Target, YkgJ family cysteine cluster protein from Bacteria (possibly one domain of it): MKELKSTDIFECTMCGKCCQGYGGTYVTETDIQAIAEFIGKSPETVRAEYCQLSGGKPVLAQGEDGKCVFFTNKCSIHPVKPKMCRKWPFLEAVIKDEKNWERMASCCPGCKTDVPIEHVKAVIQALLNGEIKDEG
Starting binder, a nanobody, numbered sequentially along the chain: QVQLVESGGGLVQPGGSLRLSCAASGFTLSDRPASWVRQAPGEGFEWVSSIARSGRIYDGDSAKGRFTTSRDDAKNTLYLQMSNLQPEDTGVYYCATYYYDPLGGVESSWGQGTQVTVSS

Every structure and every outcome below is computed rather than measured, so read each binding effect as a model's prediction.

## Trial 1: Y58R

This replacement puts arginine in place of the tyrosine at position 58, in CDR2. The variant is a poorer predicted binder than the parent, by a plain margin, so the parent stays. In the parent, binder Y58 lies against target residues F38, P79 and V80. The model gives no reliable placement for R58, so its new contacts can't be read. A likely reason is that a charged, flexible side chain suits this greasy patch less well than an aromatic ring.

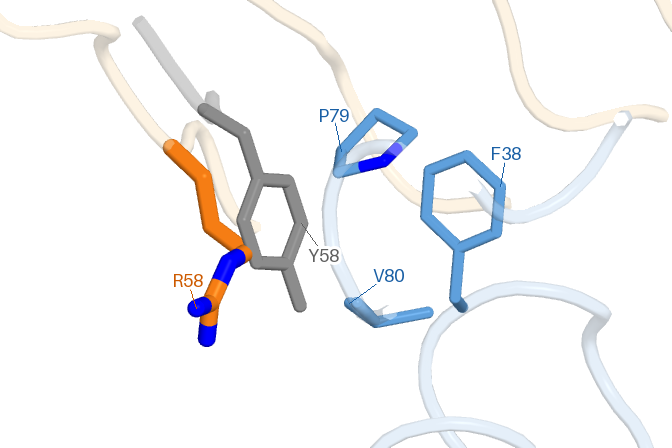
Close-up of Y58R, with the old side chain in gray, the new one in orange and target residues F38, P79 and V80 in blue. Here and below, any dashes link polar atoms that lie close in one sampled model; the text goes by what most predictions agree on, which may be fewer bonds.

## Trial 2: P33V

Here valine replaces the proline at position 33, in CDR1. The variant is predicted to bind about as well as the parent, which is kept. Binder P33 packs against target F38, and V33 does the same. Elsewhere, binder Y100 picks up a contact with target I77, but that brings no clear gain. Presumably valine works as a stand-in because it is also small and nonpolar.

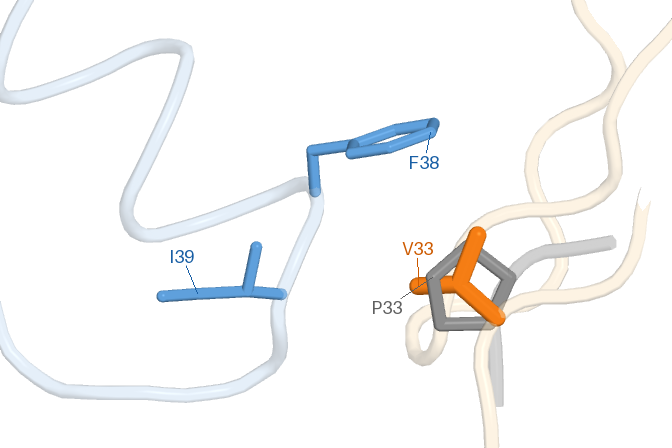
Close-up of P33V beside target residues F38 and I39.

## Trial 3: S50T and Y100T

Two threonines go in together, one for S50 in CDR2 and one for Y100 in CDR3. The modelled interaction gets much weaker, and the parent is unchanged. Binder S50 sits against target F38 and P79. Binder Y100 does more: it packs on I39, F70 and S76, its backbone hydrogen-bonds to K41, and its side chain hydrogen-bonds to the backbone of S76. Neither new threonine is placed with confidence. Losing the tyrosine ring could well be costly, but this pair can't show which replacement does the harm.

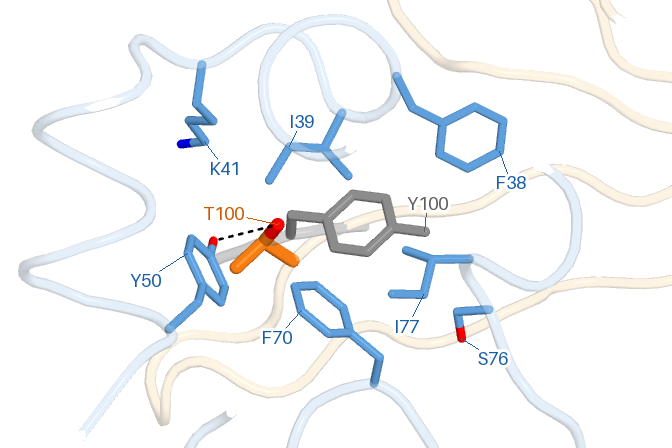
Close-up of Y100T, with target residues F38, I39, K41, Y50, F70, S76 and I77.

## Trial 4: S50V

Position 50 in CDR2 changes again, this time alone and from serine to valine. By the score the variant is far inferior, so serine stays in the parent. The parent's S50 fits against target F38 and P79, whereas V50 has no dependable position in the model. Valine is nonpolar and might be expected to like those neighbors, so the more likely problem is its extra bulk where the parent has a very small side chain.

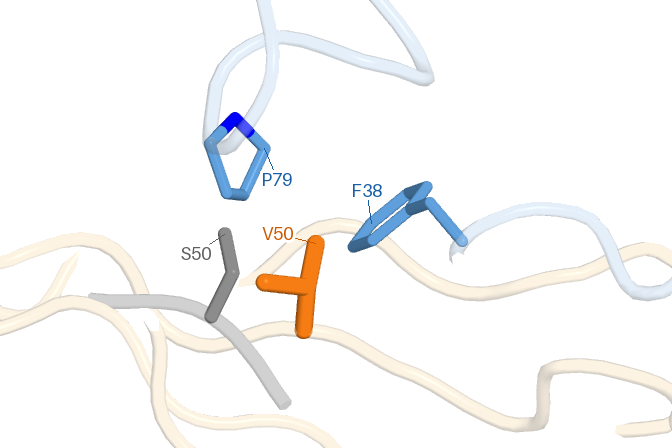
Close-up of S50V, with target residues F38 and P79.

## Trial 5: P102A and S108A

Both replacements are in CDR3, and both trim a residue to alanine. Together they are predicted to impair binding severely, and the parent carries on. Binder P102 only grazes target K41 and E49, while S108 forms a hydrogen bond with T72. Alanine has no hydroxyl, so A108 can't make that bond through its side chain, which may be part of the loss. The two changes are not separated here, and neither alanine is modelled confidently.

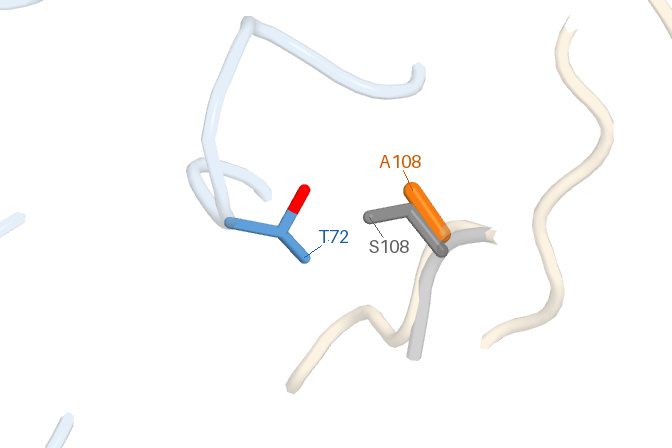
Close-up of S108A, laid onto the earlier design's pose, with target residue T72.

## Trial 6: Y100T

Now the CDR3 tyrosine at 100 becomes threonine with nothing else altered. The variant is a much poorer predicted binder, and the parent keeps its tyrosine. At stake are the packing on target I39, F70 and S76, the side-chain hydrogen bond to the backbone of S76, and the backbone hydrogen bond to K41. The model offers no trustworthy pose for T100. The simplest inference is that threonine is too small to replace the contacts of an aromatic ring, and this time no second change shares the blame.

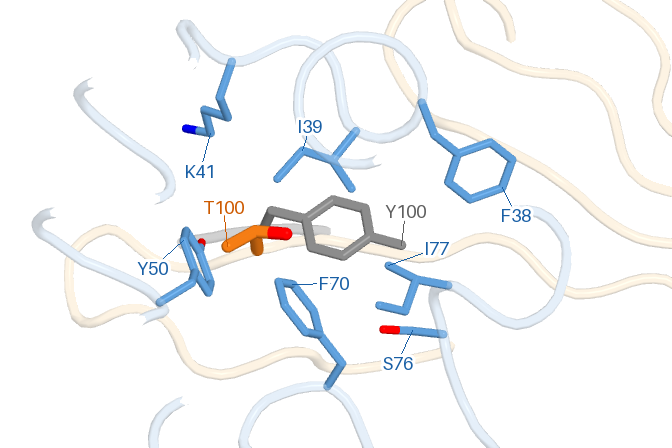
Close-up of Y100T, laid onto the earlier design's pose, with target residues F38, I39, K41, Y50, F70, S76 and I77.

## Trial 7: R53D and Y100W

Aspartate replaces R53 in CDR2, while tryptophan replaces Y100 in CDR3. This pair makes the modelled interaction far weaker, so neither is carried forward. Binder R53 shares a backbone-to-backbone hydrogen bond with target F38 and packs on G40. Y100 has the packing and hydrogen bonds described above. Neither new side chain settles into a reliable position. Tryptophan keeps an aromatic ring but is larger and lacks tyrosine's hydroxyl, which may matter next to S76. Aspartate also reverses the charge at 53, so the fault can't be assigned to one change.

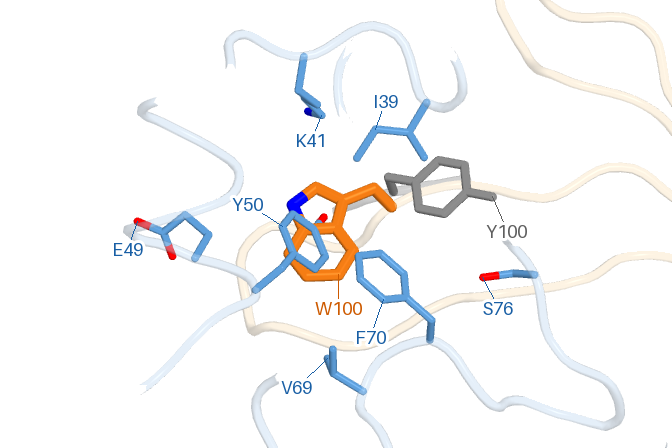
Close-up of Y100W, laid onto the earlier design's pose, with target residues I39, K41, E49, Y50, V69, F70 and S76.

## Trial 8: P33I

Position 33 in CDR1 is revisited, with isoleucine in place of proline. The variant is predicted to bind far less well, and proline remains in the parent. The original contact is P33 against target F38, but the pose of I33 is too uncertain to interpret. Valine held this position without clear loss, and isoleucine is only slightly larger, so limited room is a reasonable guess.

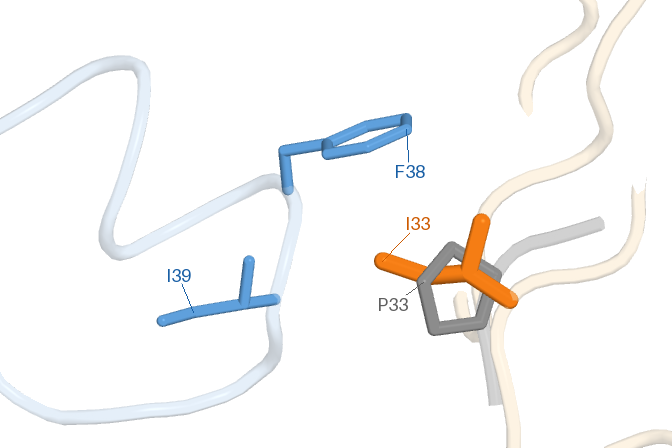
Close-up of P33I, with target residues F38 and I39.

## Trial 9: P33V and S108D

Valine returns at position 33, now alongside aspartate for the CDR3 serine at 108. The score hardly separates this variant from the parent, which stays in place. V33 still packs on target F38. D108 keeps a hydrogen bond to T72, adds one to N73 and also packs on T72. Aspartate is polar enough to suit these two polar neighbors, yet the extra contacts bring no clear predicted benefit.

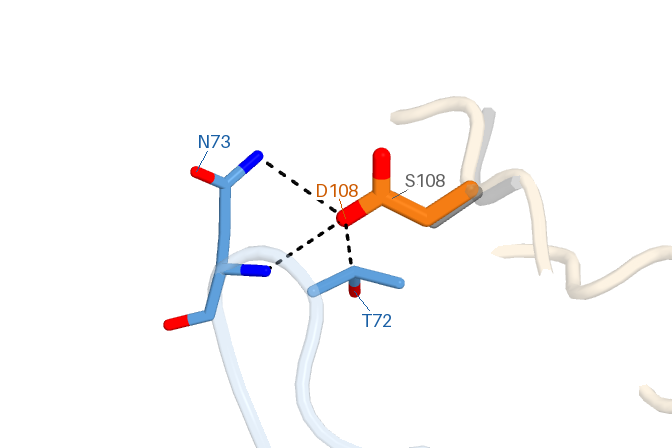
Close-up of S108D, with target residues T72 and N73.

## Trial 10: S50T

Serine 50 in CDR2 becomes threonine, this time on its own. Binding is predicted to be much worse, and the parent is retained. The contacts at risk are those of S50 with target F38 and P79, and T50 has no confident placement. Threonine keeps serine's hydroxyl, so losing that group can't be the explanation. Added bulk fits both this result and the one for valine.

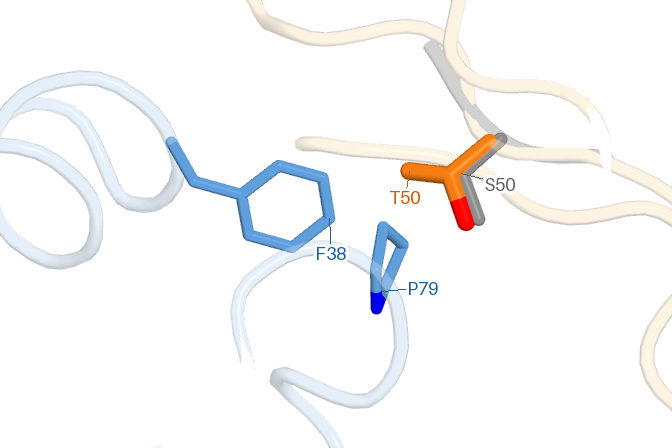
Close-up of S50T, laid onto the earlier design's pose, with target residues F38 and P79.

## Trial 11: G105I and V106L

Two neighboring CDR3 residues grow: glycine 105 to isoleucine and valine 106 to leucine. The result is a far poorer predicted binder, so the parent is untouched. Binder G105 lies at the fringe of target Y50, while V106 packs on F70 and T72. The model is not confident about either new side chain. Extra size in this part of the loop is the likely trouble, though the pair leaves open which position is less forgiving.

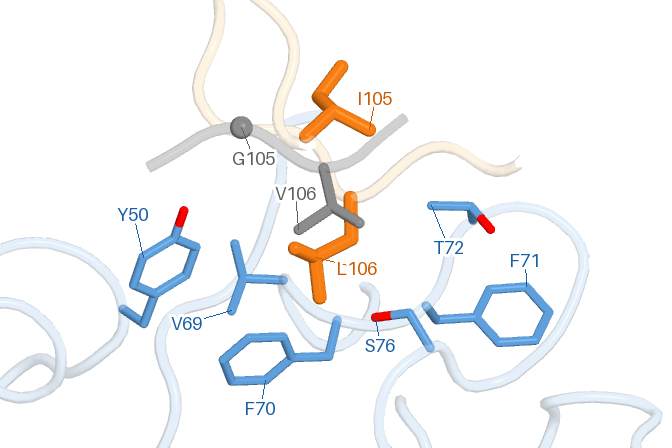
Close-up of G105I and V106L, laid onto the earlier design's pose, with target residues Y50, V69, F70, F71, T72 and S76.

## Trial 12: D101L

Leucine replaces the aspartate at position 101 in CDR3. The modelled interaction gets plainly stronger, and D101L becomes part of the parent. The backbone hydrogen bond from position 101 to target Y50 survives. Nearby, the backbones of binder L103 and G104 gain hydrogen bonds to E49, and in the framework V37 now packs on M14. The bond between binder S108 and T72 disappears. Removing a negative charge from a loop that meets E49 may be what helps.

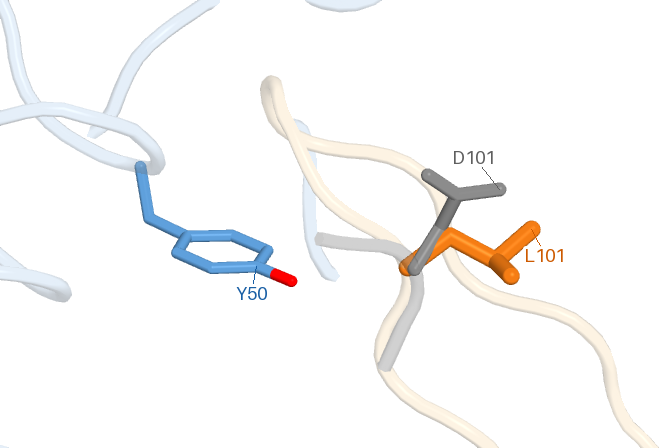
Close-up of D101L, with target residue Y50.

## Trial 13: Y98L and L103D

Within CDR3, leucine replaces Y98 and aspartate replaces L103. The variant is far inferior by the score, and the parent keeps both original residues. Binder Y98 packs on target S76, and L103 uses its backbone to hydrogen-bond to E49. Neither contact can be traced in the variant, whose new side chains lack a confident pose. An acid at 103 would place negative charge near E49, a plausible penalty, but the loss of the ring at 98 could contribute too.

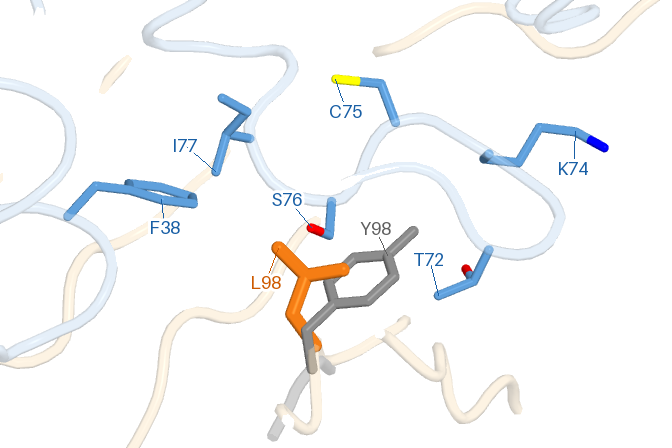
Close-up of Y98L, laid onto the earlier design's pose, with target residues F38, T72, K74, C75, S76 and I77.

## Trial 14: Y99N

Asparagine takes the place of tyrosine at position 99 in CDR3. It is a better predicted binder by a plain margin, and N99 joins the parent. Neither the tyrosine nor the asparagine has a steady contact with the target, so the contacts don't explain the gain.

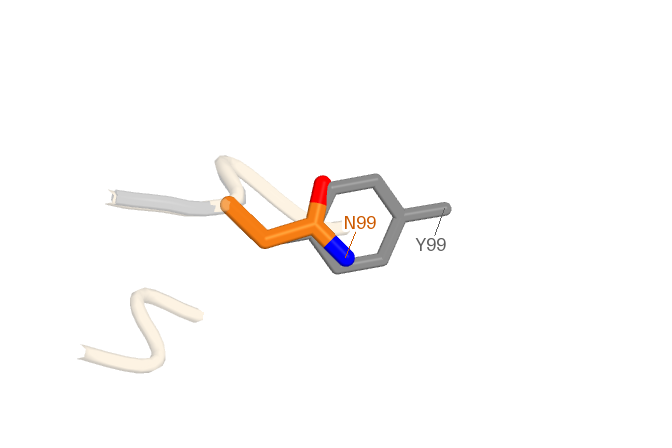
Close-up of Y99N, with no target residue close enough to be drawn.

## Trial 15: R53H and Y98H

Two histidines go in, one for R53 in CDR2 and one for Y98 in CDR3. Together they are predicted to improve binding plainly, and both are carried forward. H53 keeps the backbone-to-backbone hydrogen bond with target F38 and the packing on G40. It loses the arginine side chain's bond to the backbone of G40 but gains packing on I39, where a flat aromatic ring seems a sensible fit. H98 still packs on S76. Elsewhere, binder S54 now packs on E37, Y100 reaches I77, and S108 regains its hydrogen bond to T72. The gain belongs to the pair, since neither histidine is tested alone.

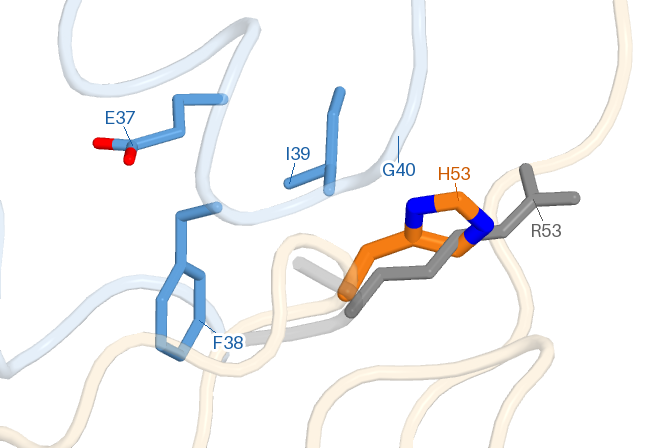
Close-up of R53H, with target residues E37, F38, I39 and G40.

## The best design

The last parent is the overall best. It carries D101L, Y99N, R53H and Y98H, and it is predicted to bind far better than the starting design, although its modelled interface is only moderately confident.

Final binder: QVQLVESGGGLVQPGGSLRLSCAASGFTLSDRPASWVRQAPGEGFEWVSSIAHSGRIYDGDSAKGRFTTSRDDAKNTLYLQMSNLQPEDTGVYYCATHNYLPLGGVESSWGQGTQVTVSS

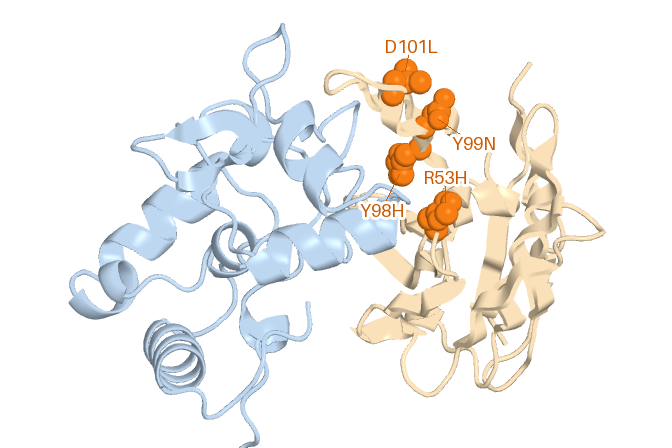
The whole final complex, with the target in pale blue, the binder in pale orange and the side chains that differ from the start as orange spheres.

## What this target wants from a binder

The predictions favor a close, mostly nonpolar fit around target F38 and P79. Position 50 should stay serine, since both larger replacements fail alone. Position 33 accepts proline or valine but not isoleucine. At 58, tyrosine is favored over arginine.

In CDR3, keep tyrosine at 100: threonine fails alone, and tryptophan fails in company with R53D. Leucine is favored over aspartate at 101. Near target E49, avoiding added acids is sensible, though L103D was only tried with Y98L. Keep 105 and 106 small, with the caution that they were enlarged together.

Histidine at 53 and 98 is favored as a pair. At 108, serine or aspartate can bond to T72, but that bond doesn't seem essential, because D101L improves the prediction while losing it. Asparagine at 99 is favored for reasons the contacts don't reveal.

The framework residues V37, F45 and W47 all pack on target M14 in the final model. None was varied, so their importance remains an open question.